Interviewer: This site on a Psychrobacter DUF3168 domain-containing protein mixes acidic side chains with tyrosines, prolines and exposed backbone. How does an antibody satisfy the polar groups while covering the greasy ones?

The target is MKAGDRLYPLLGPLVDGRIYPMIATESADQTRPYIIWQIISSIPEVTDDGVTGHEWVRVQIDIYHDDYDECTDLAHKVIGSISDNIHPSEYENSQQSYETESKLFRQSLDVEFWQTTPFT

The starting Fv is VH: EVQLQQSGAELVRPGALVKLSCKASGFTIKDHPTHWVKQRPEQGLELIGWIDPKRDDTIYDPKFQDKASITADTSSNTAYLQLSSLTSEDTAVYYCARSDIGYLKYWGQGTTLTVSS VL: DIKMTQSPSSMSASLGESVTITCKASRDIYGHLSWYQQKPWKSPKTLIYYSDYLADGVPSRFSGSGSGQDYSLTISSLESDDTATYYCLQSFSELSTFGSGTKLELK

Predicted complex (target, then binder):
Amino acid sequence: MKAGDRLYPLLGPLVDGRIYPMIATESADQTRPYIIWQIISSIPEVTDDGVTGHEWVRVQIDIYHDDYDECTDLAHKVIGSISDNIHPSEYENSQQSYETESKLFRQSLDVEFWQTTPFT
Amino acid sequence: EVQLQQSGAELVRPGALVKLSCKASGFTIKDHPTHWVKQRPEQGLELIGWIDPKRDDTIYDPKFQDKASITADTSSNTAYLQLSSLTSEDTAVYYCARSDIGYLKYWGQGTTLTVSS
Amino acid sequence: DIKMTQSPSSMSASLGESVTITCKASRDIYGHLSWYQQKPWKSPKTLIYYSDYLADGVPSRFSGSGSGQDYSLTISSLESDDTATYYCLQSFSELSTFGSGTKLELK
Repeated sequence: MKAGDRLYPLLGPLVDGRIYPMIATESADQTRPYIIWQIISSIPEVTDDGVTGHEWVRVQIDIYHDDYDECTDLAHKVIGSISDNIHPSEYENSQQSYETESKLFRQSLDVEFWQTTPFT
Repeated sequence: EVQLQQSGAELVRPGALVKLSCKASGFTIKDHPTHWVKQRPEQGLELIGWIDPKRDDTIYDPKFQDKASITADTSSNTAYLQLSSLTSEDTAVYYCARSDIGYLKYWGQGTTLTVSS
Repeated sequence: DIKMTQSPSSMSASLGESVTITCKASRDIYGHLSWYQQKPWKSPKTLIYYSDYLADGVPSRFSGSGSGQDYSLTISSLESDDTATYYCLQSFSELSTFGSGTKLELK
């Protein structure tokens, strides 16, 4: 399954379906809260026969909310949903920031897991 | 159980003003935006707009911006659609709805508005 | 504002046949599309959300597909209960927009 296909059913319920790939963010419904994801690195599985189509991806997940405590609570739910439902998965990093222009709290999470992309 | 109960049918004269209600039960409207949808006889569905009471934010389709006013009363858990300067083009069934997981999952039963001279 | 072009506007088909209804968005909506069934004098009922997810209680003969701008609803093994009007809705942008509807009649 591609990374987006793995994330939407797990995270969509937390944000009323407002989960988007980063490239789509500017045009999307940014009603708070919402979630942005992007693949920031990938390591393909390679055998003597070449690439298998399986990749270990590092995904940055950005959670946006206009309330600090709700943003933090949502981040914990996101981590829990991924760790409970994607095996194997690794949680690497968490960083908080505040976007002054938009008045949004942001929690950035790095997670790693397998994705499978169909050939061609 | 999530339910949206709408006010009864209205028969009004052209030029009048009407206010339709949508009472929520099983959830708090402050936590979930309320959408309003218009359907003229034998016609399709049109979104009028929606209100997010938590953020005091209301969004309208431009073609309804001078026709419709969407409000909410969180103490009564009720959303309202007000339509002004009524004409025969406003004769329709009006639905309220709430989204879940990015789609309009819960719908009211609809309110029929008839504008006749 | 995102325009949804739904086709056909109406169609007739026989019991047990398979039919496909299409919606084209005026821009990429990244899978944020749902399908609704509406019978006369009734509120719409959700069939499909996020392009291809079946809503709870909906028979598996309904299926969705598509990506980018192009989306389809397929109804296999038509039953008499499937006589209705079908609508797509994009929920990608702040202002959601419906397709114009497809009226399905059984022969």

Designer: It divides the work. Broadly, the heavy chain supplies hydrogen bonds and salt bridges, while the light chain lays aromatic rings against the target. Numbering runs sequentially along each chain. All the structures and outcomes here are model predictions, untested by experiment.

Interviewer: Is the light Y53->F variant a weaker or stronger partner for the target?

Designer: Apparently neither, by prediction. Either ring rests on target P9 from CDR-L2, so the hydroxyl seems dispensable here. The starting Fv remains the working design.

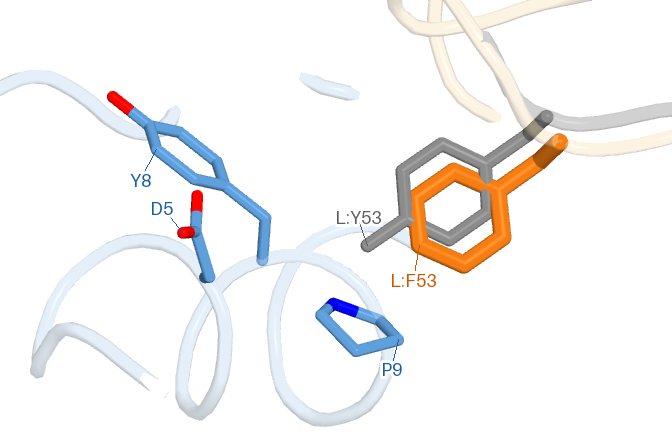
Light Y53->F near target D5, Y8 and P9, with the old side chain gray, the new one orange and target residues blue. These views use one predicted model apiece and draw its polar contacts as dashes; the description keeps to bonds found in a majority of the models.

Interviewer: Predict the consequence of light Y50->V for target engagement.

Designer: Probably much weaker engagement. Light Y50, also in CDR-L2, lies against Y8 on a target helix. With valine, no reliable bound arrangement emerges, perhaps because a short, branched side chain cannot cover that ring. Tyrosine stays.

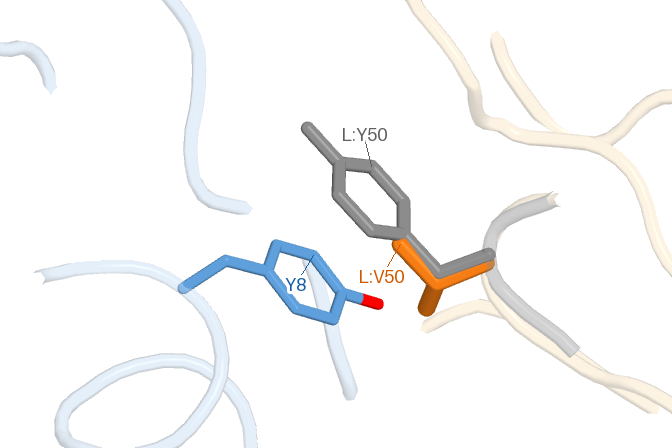
Light Y50->V overlaid on the earlier pose, beside target Y8.

Interviewer: True or false: the light F92->T variant binds less tightly than the working design.

Designer: True, it is predicted to bind far less tightly. In CDR-L3, F92 spans target Y20, A24, S27 and A28, and its backbone hydrogen-bonds to that of target D29. The threonine variant cannot be placed with confidence. A small polar group presumably leaves too much of that patch bare, so we keep phenylalanine.

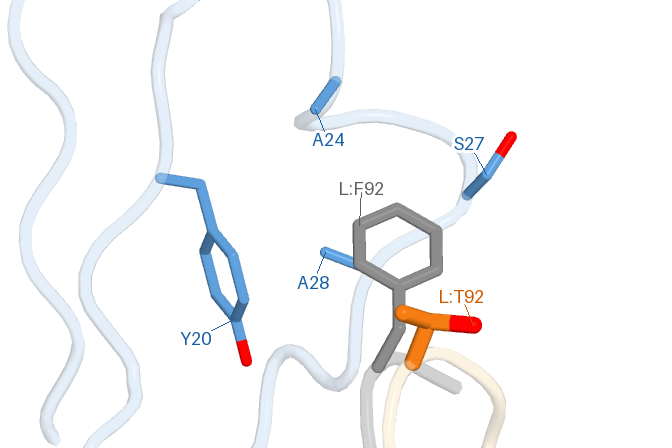
Light F92->T overlaid on the earlier pose, with target Y20, A24, S27 and A28.

Interviewer: Do heavy R55->H and heavy S99->D together make a weaker or stronger partner?

Designer: Much weaker, the model suggests, with no dependable pose. In CDR-H2, R55 forms a salt bridge with target D66, leans on target R32 and hydrogen-bonds to its backbone. In CDR-H3, S99 hydrogen-bonds to target D16. Histidine is shorter than arginine and mostly neutral, while aspartate would put acid beside acid. Either could be responsible, and neither is kept.

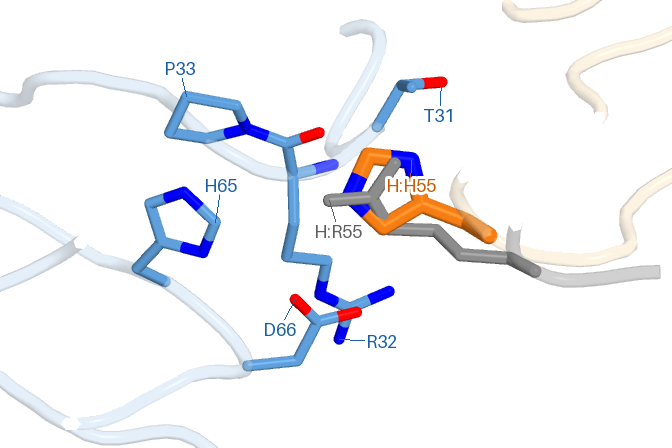
Heavy R55->H overlaid on the earlier pose, near target R32, P33 and D66.

Interviewer: What do you expect heavy I101->Y to do to engagement?

Designer: Probably weaken it greatly. This CDR-H3 isoleucine touches target P13 while its backbone hydrogen-bonds to target Y8 and D16. Tyrosine leaves the placement uncertain. I infer that its ring is too bulky where the backbone approaches so closely, and the mutation is dropped.

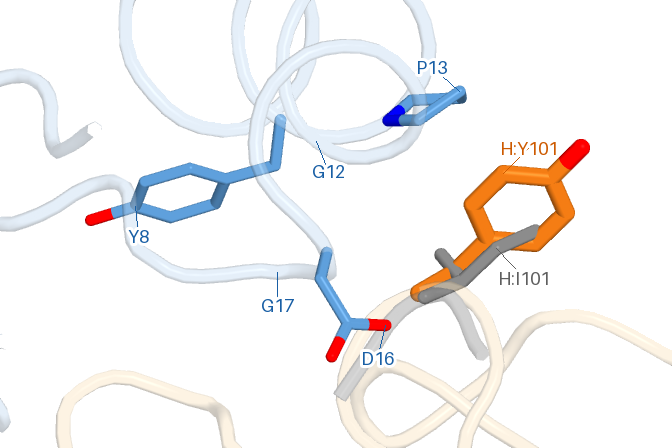
Heavy I101->Y beside target Y8, G12, P13 and D16.

Interviewer: True or false: light Y30->Q loosens binding.

Designer: True, in the prediction. Y30 in CDR-L1 covers target P21, I23 and A24, whereas glutamine reaches only P21. Light F92 also loses target A24, though heavy I101 picks up target G12. A flexible amide seems a poor cover for this nonpolar patch, so it is not adopted.

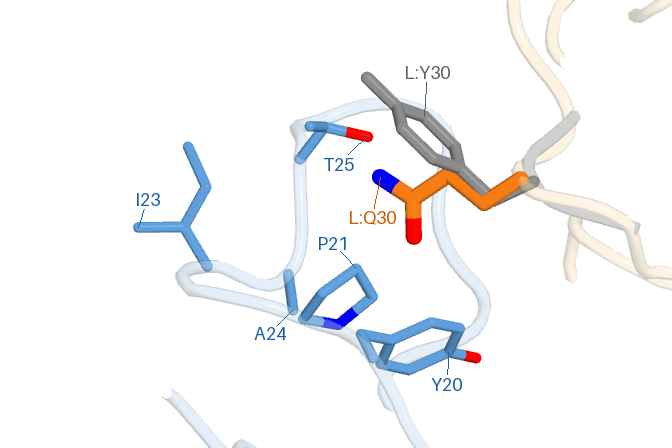
Light Y30->Q with target P21, I23 and A24.

Interviewer: Is light Y30->F a weaker or stronger partner?

Designer: Stronger, it appears from the model. Phenylalanine covers the same target P21, I23 and A24, so the contacts alone don't explain the gain. Possibly a hydroxyl is costly to shield from water beside such greasy residues. F30 enters the working design.

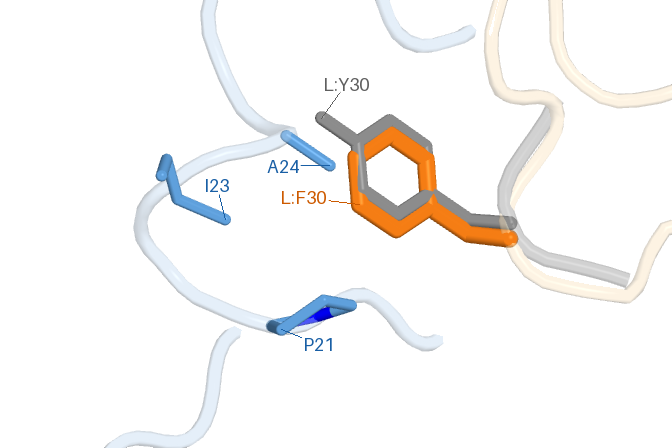
Light Y30->F against target P21, I23 and A24.

Interviewer: Predict the effect of light G31->K.

Designer: Probably no change in engagement. This CDR-L1 glycine has no lasting contact with the target. Lysine forms a salt bridge with target D5, and light Y49 in the framework comes against target Y8. An exposed ion pair may barely repay the water and flexibility it gives up. The working design is unchanged.

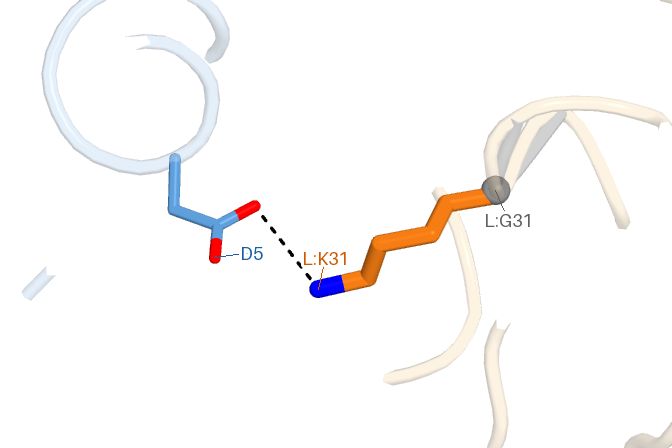
Light G31->K beside target D5.

Interviewer: True or false: the light Y50->R variant binds less tightly than the working design.

Designer: True, its computed binding is weaker. Arginine still lies on target Y8, and light Y53 now touches that residue too. Contact survives, but a flexible, charged side chain may fit Y8 less well than a rigid ring does. We retain tyrosine.

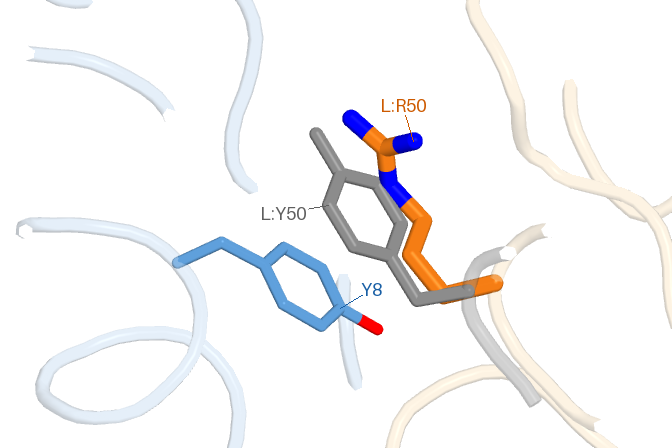
Light Y50->R next to target Y8.

Interviewer: Does heavy I101->T with light G31->K give a weaker or stronger partner?

Designer: Stronger, the prediction says. Threonine keeps the backbone hydrogen bonds to target Y8 and D16, and its packing extends from target P13 to Y8 and G12. Lysine again pairs with target D5. Light H32 and Y49 settle against target Y8, light Y53 hydrogen-bonds to the backbone of target D5, and heavy D100 no longer crowds the like charge of target D16.

Lysine alone makes little difference, which points to threonine or the combination, but there is no threonine-only variant to decide. A compact residue may let the loop seat more snugly. Both mutations join the working design.

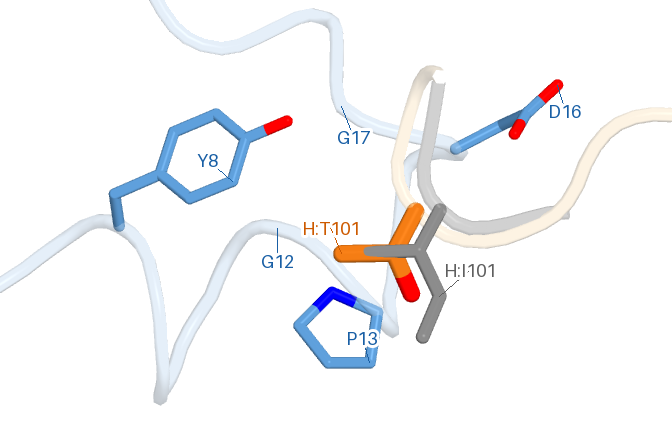
Heavy I101->T with target Y8, G12, P13 and D16.

Interviewer: What is your forecast for light F92->I?

Designer: Probably far weaker engagement. Isoleucine holds target Y20 but gives up A24, S27, A28 and the backbone bond to D29. The pose shifts, and heavy D100 loses its backbone bond to target D16. Being hydrophobic is apparently not enough without the ring's reach, so F92 stays.

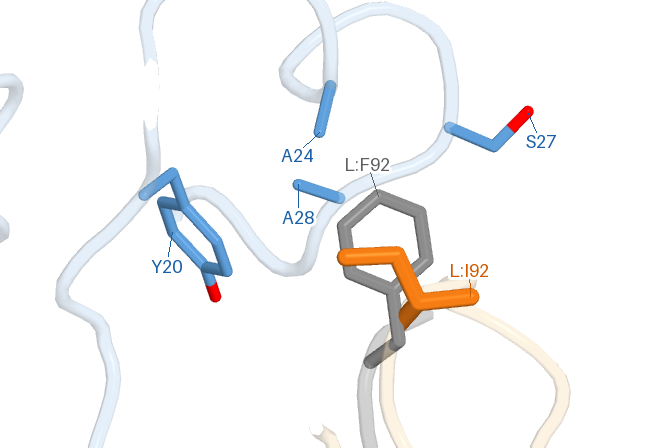
Light F92->I with target Y20, A24, S27 and A28.

Interviewer: True or false: light Y53->L weakens binding.

Designer: False; it is predicted to bind more tightly. By now the tyrosine both rests on target P9 and hydrogen-bonds to the backbone of target D5, while leucine only grazes target Y8 and P9. The contacts don't account for this improvement. L53 goes into the working design.

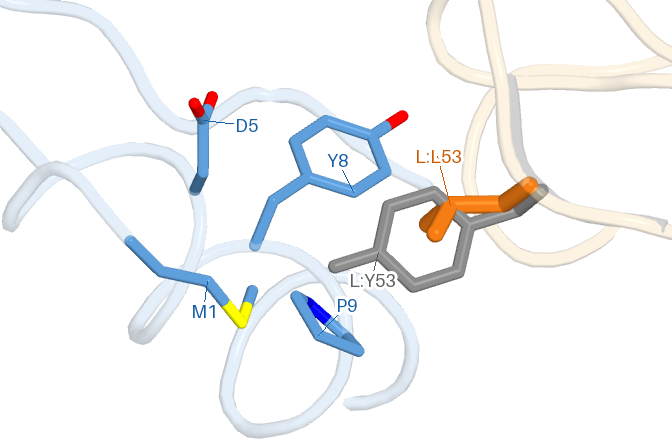
Light Y53->L near target D5, Y8 and P9.

Interviewer: Is light F30->W a weaker or stronger partner?

Designer: Far weaker, as modelled. Tryptophan still covers target P21, I23 and A24, but heavy D100 loses its backbone bond to target D16, and light Y50 no longer packs against target D5. The larger ring may disturb how the rest of the Fv sits. We keep F30.

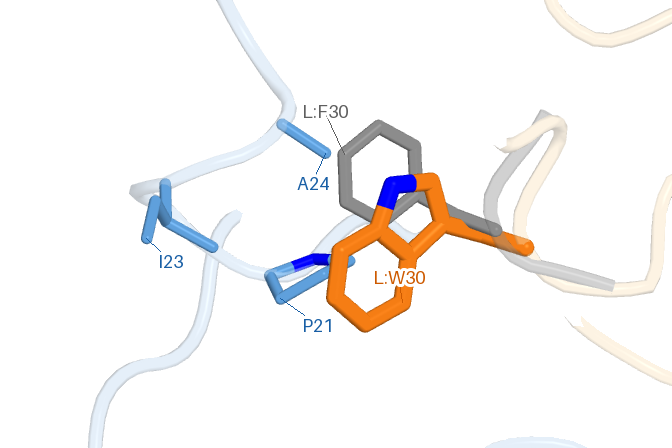
Light F30->W against target P21, I23 and A24.

Interviewer: Predict the consequence of heavy K54->V with heavy G102->F.

Designer: Probably much weaker engagement, with no trustworthy pose. K54 in CDR-H2 pairs with target E70, which valine cannot do. G102 in CDR-H3 makes backbone hydrogen bonds to target D16, at a distance that may leave no room for a ring. The two effects cannot be separated, and both mutations are discarded.

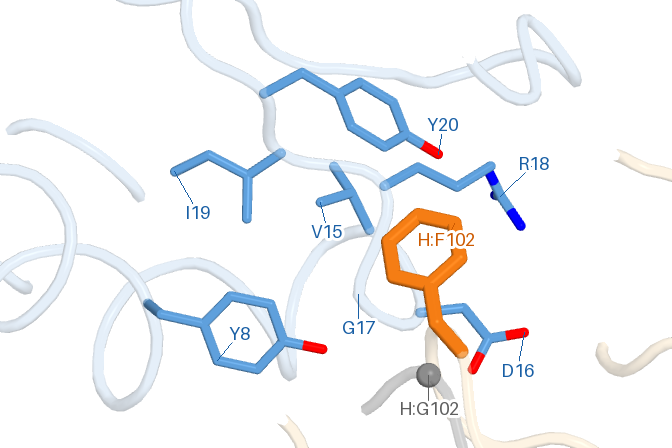
Heavy G102->F overlaid on the earlier pose, near target Y8, D16 and G17.

Interviewer: True or false: light Y50->R with light E94->S binds less tightly than the working design.

Designer: True, far less tightly by prediction, and the model settles on no convincing complex. Y50 now hydrogen-bonds to target D5 and packs against both D5 and Y8. E94 in CDR-L3 sits near target D29, so serine should remove a repulsion. Arginine alone is unfavorable in an earlier working design, making it a suspect, but serine's own effect is unknown. Neither is carried forward.

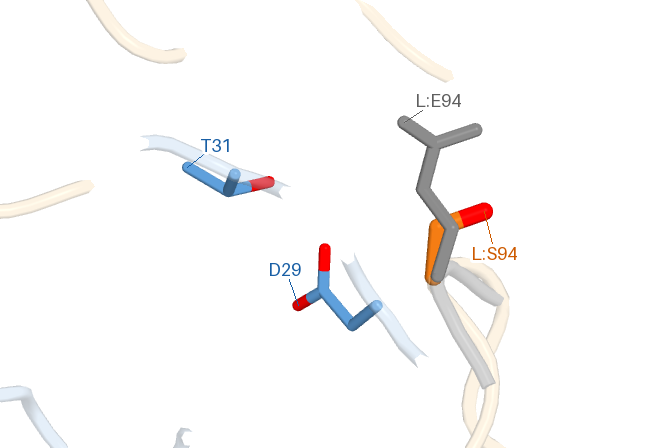
Light E94->S overlaid on the earlier pose, near target D29 and T31.

Interviewer: Does light Y50->L make a weaker or stronger partner?

Designer: Weaker, it appears in the model. Leucine gives up tyrosine's contacts with target D5 and just brushes target Y8, G12 and G17. Heavy T101 loses its bond to target Y8 and its packing on G12, heavy G102 loses its bond to the backbone of target D16, and heavy R55 nears the like charge of target R32. The tyrosine seems to help position the neighboring heavy loop, and it stays.

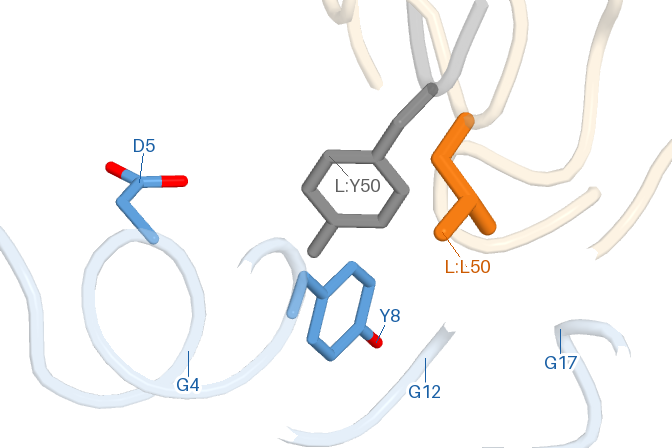
Light Y50->L among target D5, Y8, G12 and G17.

Interviewer: What do you predict for light F92->V?

Designer: Probably far weaker engagement. Valine keeps target Y20 and the backbone bond to D29, but misses A24, S27 and A28. Light R27, light H32 and heavy D100 each lose a hydrogen bond, to target S27, G17 and D16 respectively. Like threonine and isoleucine, valine branches near the backbone and seems unable to replace a broad, flat ring. It is not kept.

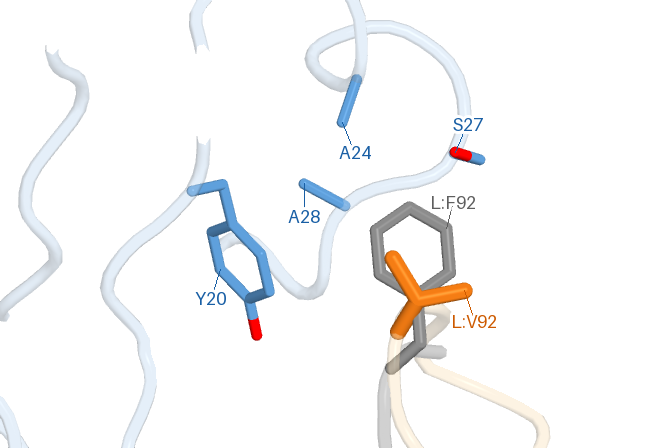
Light F92->V with target Y20, A24, S27 and A28.

Interviewer: Which design comes out best overall?

Designer: The one carrying heavy I101->T and light Y30->F, G31->K and Y53->L. It has a confidently modelled interface and is predicted to bind far better than the starting Fv.

Its sequence is VH: EVQLQQSGAELVRPGALVKLSCKASGFTIKDHPTHWVKQRPEQGLELIGWIDPKRDDTIYDPKFQDKASITADTSSNTAYLQLSSLTSEDTAVYYCARSDTGYLKYWGQGTTLTVSS VL: DIKMTQSPSSMSASLGESVTITCKASRDIFKHLSWYQQKPWKSPKTLIYYSDLLADGVPSRFSGSGSGQDYSLTISSLESDDTATYYCLQSFSELSTFGSGTKLELK

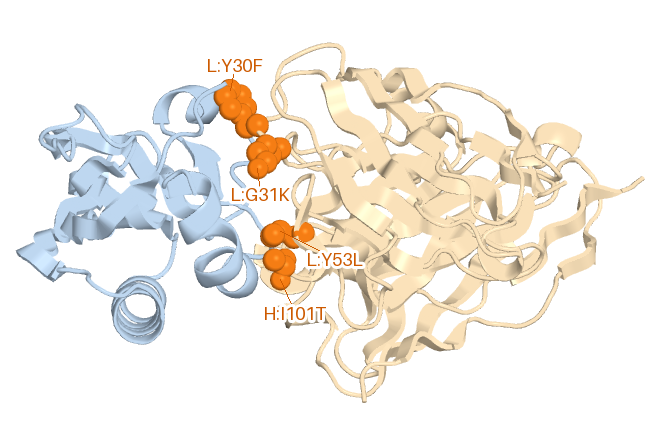
The whole final complex, with the target pale blue, the binder pale orange and side chains that differ from the start as orange spheres.

Interviewer: So what does this target want from a binder?

Designer: The predictions favor three well-fitted light-chain rings: phenylalanine at 92 across target Y20, A24, S27 and A28, phenylalanine at 30 over target P21, I23 and A24, and tyrosine at 50 against target D5 and Y8. Leucine is preferred at light 53, for unclear reasons.

They also favor a compact CDR-H3 whose backbone hydrogen-bonds to target D16, with threonine at heavy 101 alongside light K31, which pairs with target D5. Heavy K54 and R55 meet target E70 and D66. Keeping them, along with heavy S99 and G102, is prudent, though the evidence comes only from paired mutations.

Avoid replacing the rings at light 50 and 92 with aliphatic or polar side chains, putting glutamine or tryptophan at light 30, or crowding heavy 101 with a large ring. Here, predicted binding seems to depend more on close fit than on simply adding contacts.